Q: A loop proline, ringed by aromatic side chains from an antibody Fv, marks this site. The target is a bacterial protein known simply as "conserved protein", and the sequence may be one domain of it.

Target: MGCMSETTVTKNDQQSRYEAYIGGELAGFAEFRREGDVIVMPHTETFEAFSGKGVGSALARFALDDIACQNLSVRPDCTFIKGWLDKHPDHPVNVI

Starting Fv: VH: EVQLVQSGAEVKKPGESLKISCKGSGYDFAKKWVGWVRQMPGKGLEWMGIIYSEYNIIRYSPSFQGQVTISADKSISTAYLQWSSLKASDTAMYYCARQVLREGRLRFFDYWGQGTLVTVSS VL: QSVLTQPPSVSGAPGQRVTISCTGSSSIFEGKGGIHWYQQLPGTAPKLLIYGNDKRASGVPDRFSGSKSGTSASLAITGLQSEDEADYYCQSYDSRTARNVFGGGTKLTVL

Modelled complex:
């Protein structure tokens, strides 16, 4: 039995970013902007106080799942998101 | 062993509806794309569309958008291709095929169903 | 018309080498989607032969090989055998449009 996840990720459309929370506190975010049918992800930031808790991976998985579910493509200008995709080659999102 | 097994041949009249199926086994069905490919008599292969059933992501070729419906029931590992009103020009062999992604950019069909022959005539 | 163009037919004698071409737009060939090849024996479903330009699928003999240069790709078959008589299709994926594209197919006749 795995532990219950302590990280919650939400989409903040007003701030154009996905946000990760641990214990109600913002732990990191992944920015996005829409260019037609392509979601550009230019920047991902995880706060050092939450280092080692999988915040970046939670952000990437949630965001890329959300983009794929909308039948949109991603351009991963952020090196973290690009690196995550390299490690998960079977993810269904279309990568530009 | 990966298998895709399609429903049997169909003989229909113009205007009738039809839903054909493609059942996958031997792998995590919901986490692989399943595409549909038409082959008209004596003609080549035409990609019709594709579904990723885990997230119900569906994409259509522009030539087939609005002409067919692609769906899936992941609980029984089955994809469907459906017409609301068949035309004589829908007479063809229809294949389903599993699409594999490699390196995030290579997309190819590694396993194919046996085909479903659909004949539409008055 | 298909975005990927193949000759309608090619022929060769047993034991010889044949090639089947697949040509297309620079948007397809400059992309990272690669060119994949399928064999369709008479009355059967297509079978994957080559993926990613030059990689053989499991169980495919090494007398089948693929290559890509510029806006052209080739399937080569050496040591031609009568059972190689089939239709051959190239295919690619265009990530810009999220579309799969098949070539028009090539009928190989073994003389």
């Amino acid at each position: 039995m795995g532990c219950m996840s302590e990280t919650t990720v939400t989409k903040n459309d007003q701030q154009s970013r996905y946000e990760a929370y641990i214990g109600g506190e913002l732990a990191g975010f992944a920015e996005f902007r829409r260019e037609g049918d392509v979601i550009v992800m230019p920047h991902t930031e995880t706060f050092e106080a939450f280092s080692g808790k999988g915040v970046g991976s939670a952000l990437a998985r949630f965001a890329l799942d959300d983009i794929a579910c909308q039948n949109l493509s991603v351009r991963p200008d952020c090196t973290f998101i690009k690196g995550w995709l390299d490690k998960h080659p079977d993810h269904p999102v279309n990568v530009i | 062993e990966v298998q895709l097994v399609q429903s049997g041949a169909e003989v229909k009249k113009p205007g009738e509806s039809l839903k054909i199926s493609c059942k996958g086994s031997g792998y995590d069905f919901a986490k692989k794309w399943v595409g549909w490919v038409r082959q008209m008599p004596g003609k080549g292969l035409e990609w019709m569309g594709i579904i990723y059933s885990e997230y119900n992501i569906i994409r259509y070729s522009p030539s087939f958008q609005g002409q067919v419906t692609i769906s899936a029931d992941k609980s029984i590992s089955t994809a469907y291709l459906q017409w609301s009103s068949l035309k004589a020009s829908d007479t063809a062999m229809y294949y389903c095929a599993r699409q594999v992604l490699r390196e995030g950019r290579l997309r190819f069909f590694d396993y194919w169903g046996q085909g479903t022959l659909v004949t539409v005539s008055s | 018309q298909s975005v990927l163009t193949q000759p309608p037919s090619v022929s060769g004698a047993p034991g010889q080498r044949v090639t089947i071409s697949c040509t297309g737009s620079s948007s397809i060939f400059e992309g990272k989607g690669g060119i994949h090849w399928y064999q369709q024996l008479p009355g059967t479903a297509p079978k994957l032969l080559i993926y990613g330009n030059d990689k053989r699928a499991s169980g495919v003999p090494d007398r089948f090989s693929g290559s890509k240069s510029g806006t052209s790709a080739s399937l080569a078959i050496t040591g031609l055998q009568s059972e190689d008589e089939a239709d051959y299709y190239c295919q690619s994926y265009d990530s810009r449009t999220a579309r799969n594209v098949f070539g028009g197919g090539t009928k190989l006749t073994v003389l």

How do they meet?

A: That proline, Pro92, lies against VH Trp33, VH Tyr52 and VH Tyr55, while CDR-L3 hydrogen-bonds to the target's Asn94. All structures and binding outcomes here are computational estimates, not measurements. Numbering runs sequentially along each chain. Binder residues carry VH or VL, and unlabelled residues are the target's. Each design is built on and compared with the baseline, the best so far.

Q: What does VH I57F do?

A: It is predicted to weaken binding greatly. In CDR-H2, VH Ile57 rests against Ala68 and Asn71. With phenylalanine, the complex cannot be modelled reliably, so the ring may be too bulky, but there are no contacts to confirm that.

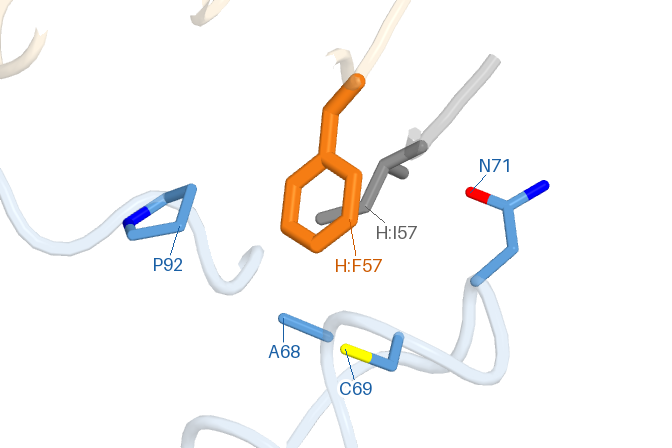
VH I57F, with the old side chain gray, the new one orange, and target Ala68, Cys69, Asn71 and Pro92 blue. Only one of the repeated predictions is pictured each time, with dashes for its possible hydrogen bonds; the description keeps to bonds found in a majority of the models.

Q: How about VH Y55M/L101I with VL D94H?

A: This is computed to be favorable and becomes the baseline. VH Met55 gives up the tyrosine's hydrogen bond to Asp65 but still lies against Asp65, Cys69 and Pro92. In CDR-H3, VH Ile101 settles onto Pro89, which leucine only grazes. VL position 94 makes no lasting contact either way. A better nonpolar fit may contribute, though no substitution is isolated.

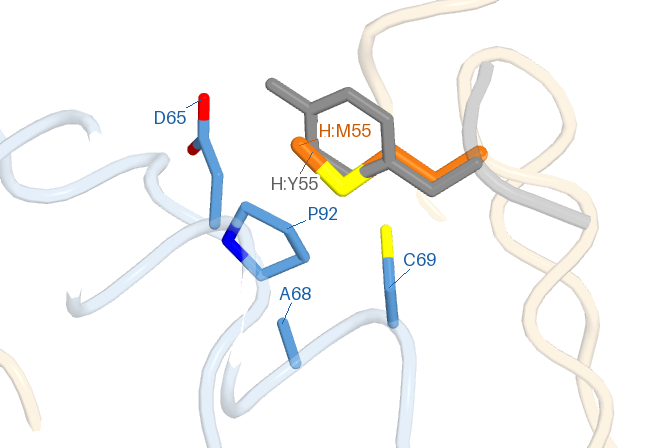
VH Y55M beside target Asp65, Ala68, Cys69 and Pro92.

Q: And VH R59G?

A: It is predicted to strengthen binding and is carried forward. VH Arg59, in CDR-H2, hydrogen-bonds to Asn71, whereas glycine has no stable contact. The contacts do not explain the gain.

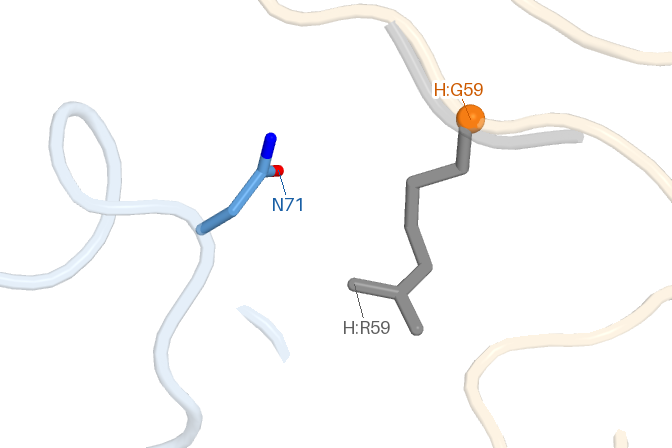
VH R59G beside target Asn71.

Q: What comes of VH I101T with VL R96L?

A: Predicted binding is essentially unchanged, so the baseline stays. VH Thr101 sits against Pro89, which isoleucine only skims in this baseline. VL Leu96 meets Ile96 more fully than arginine does, and VH Arg105 gains a hydrogen bond to the Val95 backbone. Added contacts need not improve a design.

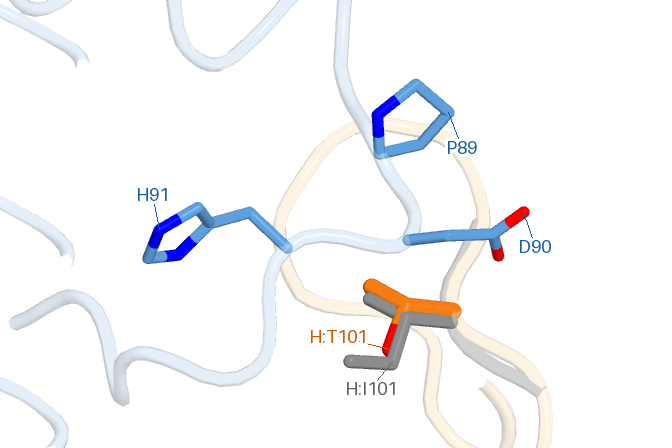
VH I101T near target Pro89, Asp90 and His91.

Q: What about VH G59R/R102T?

A: The pair is computed to be favorable and forms the new baseline. The restored VH Arg59 lies along Asn71 and hydrogen-bonds to its backbone, and VH Thr102 brushes Pro89 where arginine has no lasting contact. The VH Ile58 backbone also bonds to Asn71, and VH Ile101 closes onto Pro89. The salt bridge from VH Lys32 to Asp90 disappears, as does the bond from VH Arg107 to the Val93 backbone. Only VH R102T separates this design from the baseline preceding the glycine, which suggests that it helps.

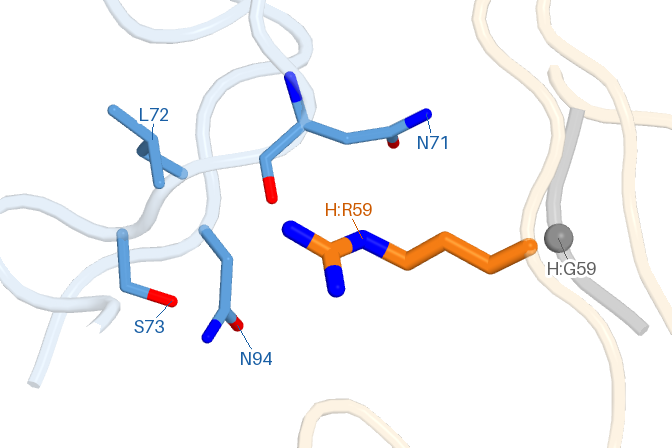
VH G59R near target Asn71, Leu72, Ser73 and Asn94.

Q: How does VH I57L/I101V with VL R96K fare?

A: It is predicted to weaken binding. Each replacement keeps the old contacts: VH Leu57 with Ala68 and Pro92, VH Val101 with Pro89, and VL Lys96 faintly with Ile96. Other residues gain contacts with Pro89 and Asp90, including the VH Lys32 salt bridge, but the VH Ile58 backbone releases Asn71, perhaps reflecting a shift in CDR-H2.

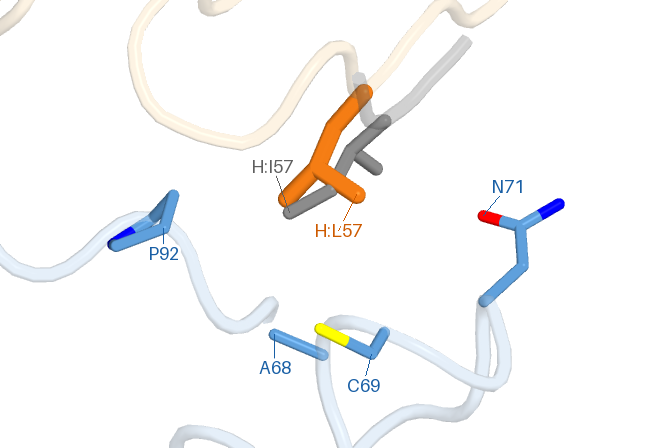
VH I57L among target Ala68, Cys69, Asn71 and Pro92.

Q: And VH I58W with VL Y93D?

A: That combination is computed to be strongly unfavorable. VH Trp58 keeps the backbone bond to Asn71. VL Tyr93 both rests on Asn94 and hydrogen-bonds to it, and the shorter aspartate does neither. That loss is the likelier cause, despite new bonds elsewhere to the His91 and Ile96 backbones.

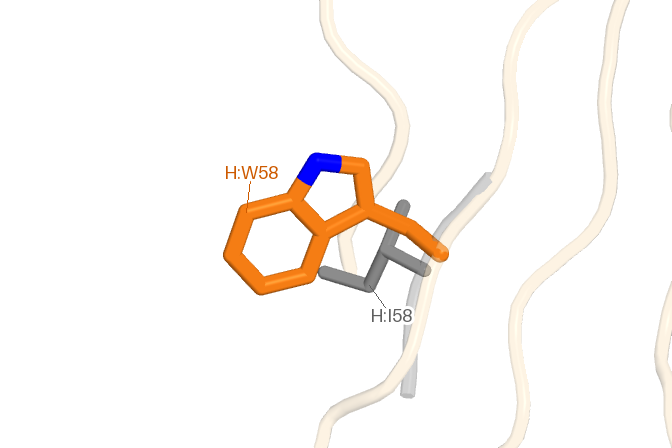
VH I58W, with no target residue close enough to be drawn.

Q: What happens with VH W33V/E103I and VL A98T?

A: They are predicted to weaken binding sharply. In CDR-H1, VH Val33 hardly reaches Pro92, which tryptophan covers, and the VH Ile58 bond to Asn71 goes. VH Ile103 and VL Thr98 firm up marginal contacts with Pro89 and Asn94 respectively, and the Asp90 salt bridge returns. Aromatic faces suit proline rings, so losing the indole plausibly outweighs these gains.

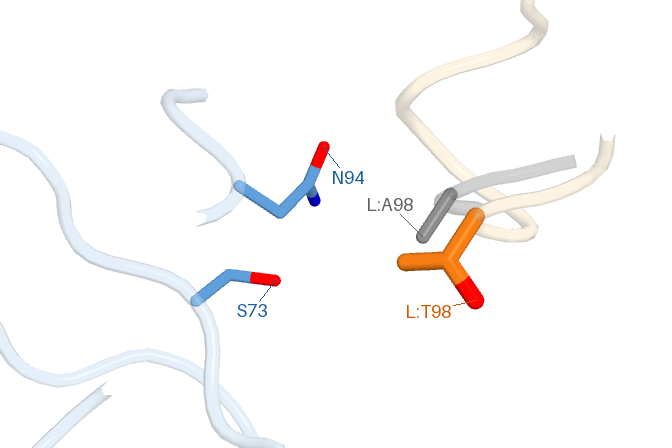
VL A98T beside target Ser73 and Asn94.

Q: What about VH R59F/R105L?

A: This pair is computed to be highly unfavorable. VH Phe59 loses the hydrogen bond to Asn71 and scarcely contacts it. In CDR-H3, VH Leu105 lies against Val95 as arginine does, and the Asp90 salt bridge reappears. Both substitutions remove a polar tip, and either could be responsible.

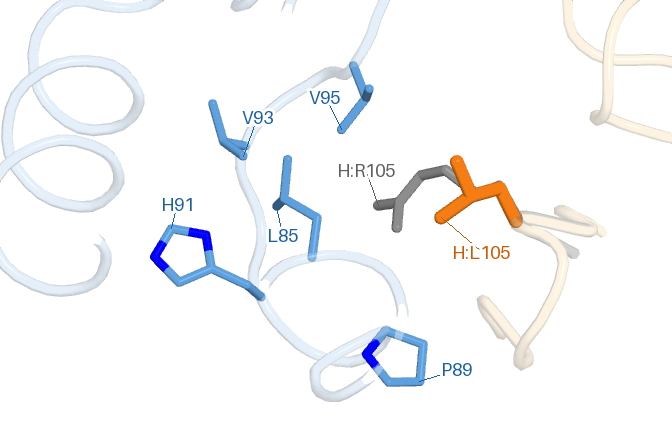
VH R105L near target Leu85, Pro89, His91, Val93 and Val95.

Q: How does VH M55Y with VL G33Q/S95Y compare?

A: It is predicted to weaken binding greatly. VH Tyr55 keeps methionine's contacts and regains the hydrogen bond to Asp65. VL Gln33, like glycine, has no stable contact, and VL Tyr95 preserves the backbone bond to Asn94. Nothing in these contacts accounts for the drop.

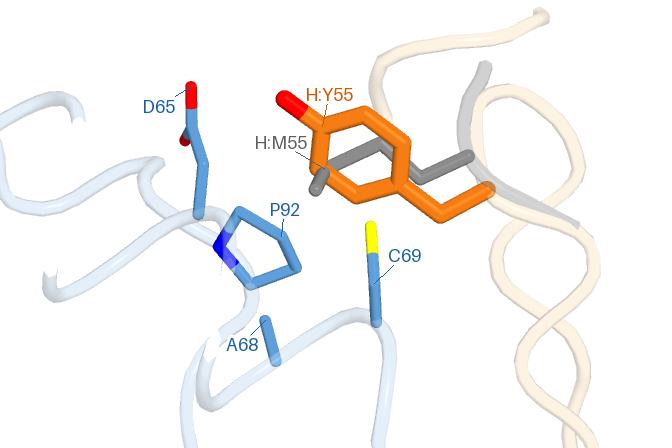
VH M55Y beside target Asp65, Ala68, Cys69 and Pro92.

Q: And VH I58L/R59Y/R105Q?

A: These are computed to be roughly neutral, leaving the baseline in place. VH Leu58 retains the backbone bond to Asn71, and VH Gln105 stays against Val95. VH Tyr59 trades arginine's hydrogen bond for glancing contacts with Asn71, Leu72 and Asn94. VH Met55 leaves Pro92, while VH Arg107 bonds to the Val93 backbone. In this combination, neither replaced arginine appears essential.

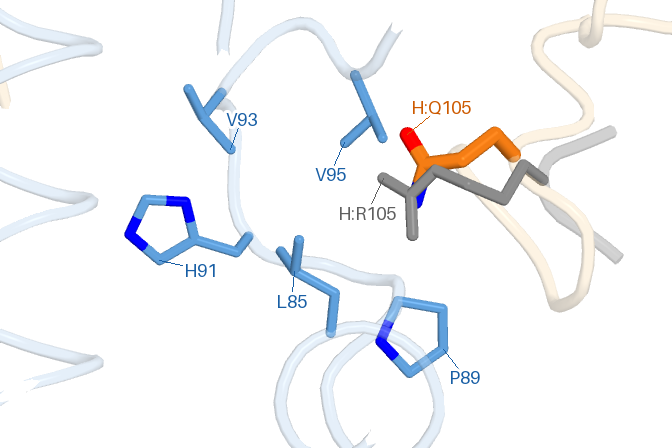
VH R105Q near target Leu85, Pro89, His91, Val93 and Val95.

Q: What does VH W33V/R59S do?

A: It is predicted to weaken binding. VH Val33 loses Pro92, and VH Ser59 only grazes Asn71, without arginine's hydrogen bond. VH Arg105 and VH Arg107 gain bonds to the backbone from His91 to Val93, apparently too little to make up for the shortened side chains.

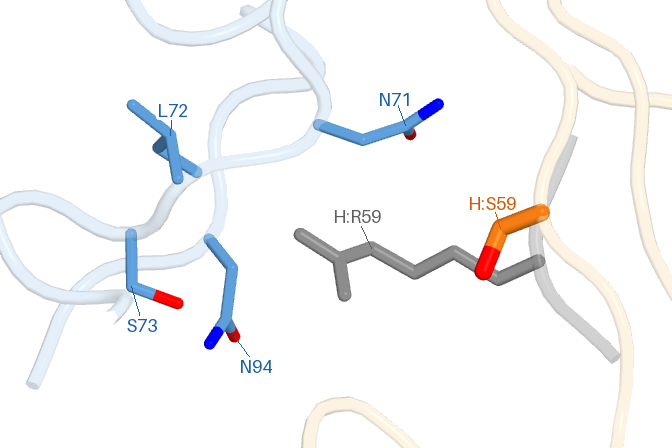
VH R59S near target Asn71, Leu72, Ser73 and Asn94.

Q: How about VH I58T/R59K/R105A?

A: The set is computed to be very unfavorable. VH Thr58 keeps the backbone bond to Asn71, but VH Lys59, though still positive, loses arginine's bond to that residue. VH Ala105 falls short of Val95. Either loss may matter, even with VH Arg107 now bonding to the Val93 backbone.

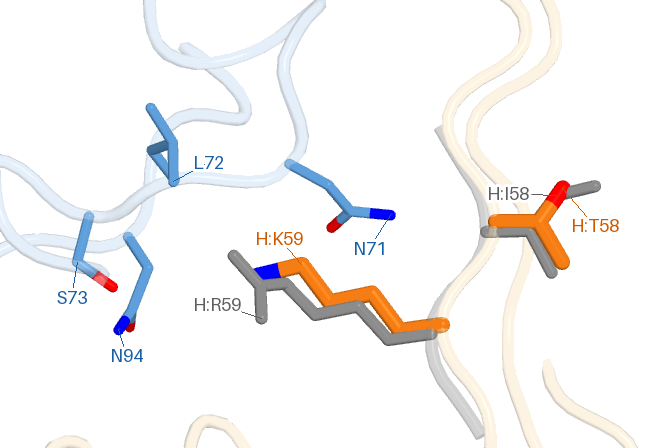
VH I58T/R59K near target Asn71, Leu72, Ser73 and Asn94.

Q: What comes of VH W33M/R59L with VL A98W?

A: Together they are predicted to weaken binding severely. Where alanine just brushes Asn94, VL Trp98 spreads over Asn71, Leu72, Ser73 and Asn94 and hydrogen-bonds to Ser73. However, VH Met33 loses Pro92, and VH Leu59 keeps only a trace of contact with Asn71. The new patch seems a poor substitute for the old contacts.

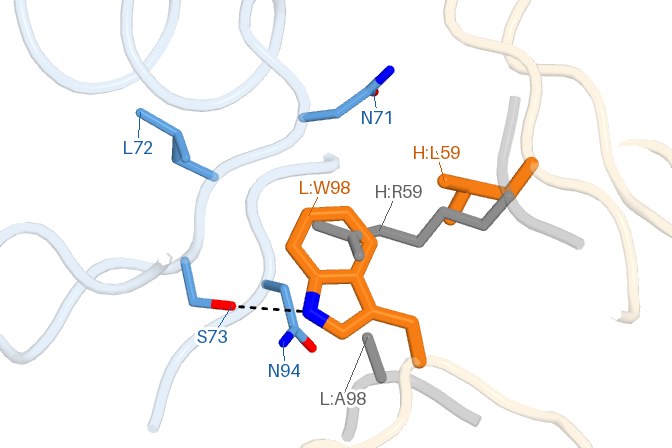
VL A98W and VH R59L around target Asn71, Leu72, Ser73 and Asn94.

Q: And VH R105I alone?

A: It is computed to be strongly unfavorable. Isoleucine loses arginine's contact with Val95, although the Asp90 salt bridge and the VH Arg107 bond to Val93 return. Since glutamine keeps that contact in a neutral design, reach and shape may matter more than charge.

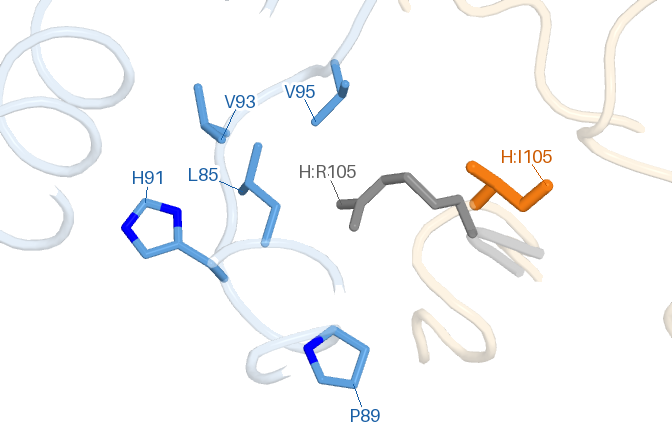
VH R105I near target Leu85, Pro89, His91, Val93 and Val95.

Q: What happens with VH Y52R/I57L/E103R?

A: This design is predicted to weaken binding greatly. VH Arg52 stays against Pro92 and adds a salt bridge to Asp90 and a hydrogen bond to its backbone. VH Leu57 keeps Ala68 and Pro92, and VH Arg103, like glutamate, merely skims Pro89. Possible costs are the missing aromatic ring and the VH Ile58 bond to Asn71, which again disappears in a design carrying VH Leu57.

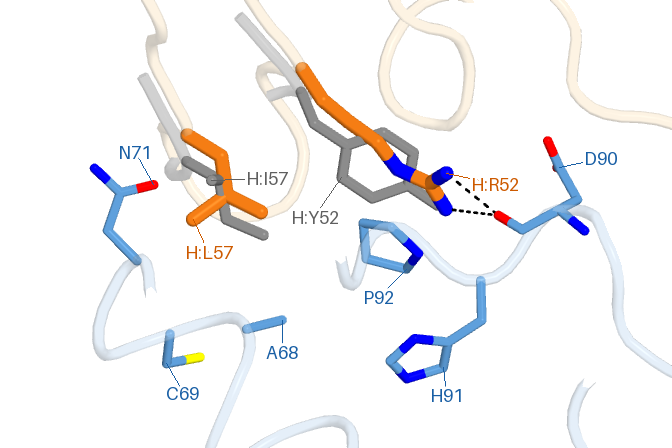
VH Y52R/I57L among target Ala68, Cys69, Asn71, Asp90, His91 and Pro92.

Q: How does VH R59I with VL Y93H fare?

A: It is computed to be highly unfavorable. VH Ile59 lets go of Asn71, and VL His93 only brushes Asn94, without tyrosine's hydrogen bond. Both asparagines lose a partner, so the effects cannot be separated.

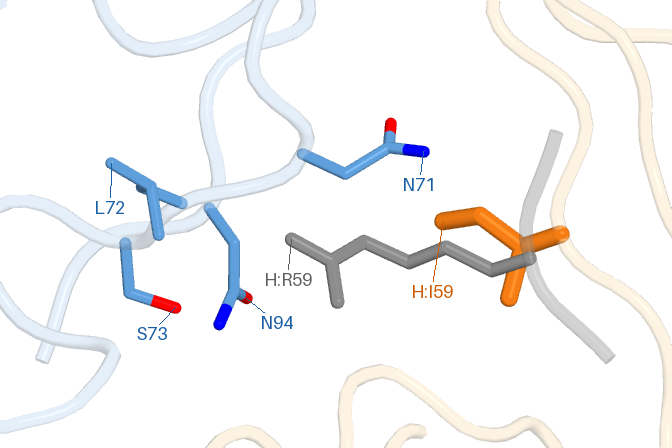
VH R59I near target Asn71, Leu72, Ser73 and Asn94.

Q: What about VH I101F?

A: The substitution is predicted to weaken binding. Phenylalanine keeps isoleucine's contact with Pro89 and extends to Asp90 and Pro92. A large nonpolar ring may crowd this loop or shield the aspartate from water.

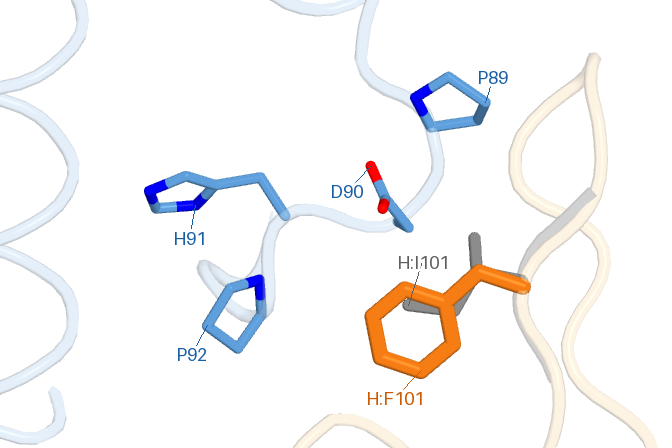
VH I101F beside target Pro89, Asp90, His91 and Pro92.

Q: Which design is best overall?

A: The one carrying VH Y55M/L101I/R102T and VL D94H, which together are predicted to strengthen binding greatly over the start. Its interface is modelled with confidence.

Its sequence: VH: EVQLVQSGAEVKKPGESLKISCKGSGYDFAKKWVGWVRQMPGKGLEWMGIIYSEMNIIRYSPSFQGQVTISADKSISTAYLQWSSLKASDTAMYYCARQVITEGRLRFFDYWGQGTLVTVSS VL: QSVLTQPPSVSGAPGQRVTISCTGSSSIFEGKGGIHWYQQLPGTAPKLLIYGNDKRASGVPDRFSGSKSGTSASLAITGLQSEDEADYYCQSYHSRTARNVFGGGTKLTVL

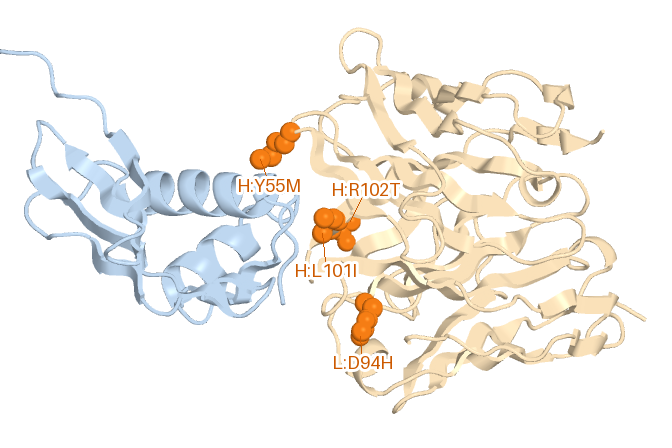
The whole final complex, with the target pale blue, the binder pale orange, and side chains that differ from the start as orange spheres.

Q: What does this target want from a binder?

A: The predictions favor a fitted, largely nonpolar cover for its loop prolines: aromatic VH Trp33 and VH Tyr52 at Pro92, and medium-sized VH Ile101 at Pro89, with VH Thr102 alongside. VH Met55 and VH Ile57 extend that cover to the helix bearing Asp65, Ala68 and Cys69.

They also favor hydrogen-bond partners for the asparagines: VH Arg59 and the VH Ile58 backbone for Asn71, and VL Tyr93 and the VL Ser95 backbone for Asn94. VH position 59 has some latitude, accepting glycine or tyrosine in particular backgrounds. Against Val95, VH position 105 seems to prefer a long side chain with a polar tip.

The clearest things to avoid, each computed to be unfavorable alone, are phenylalanine at VH position 57 or 101 and isoleucine at VH position 105. Replacing VH Trp33 or VL Tyr93 also looks costly, though that rests on combined substitutions. The predictions favor preserving this fit over adding contacts, even a salt bridge to Asp90.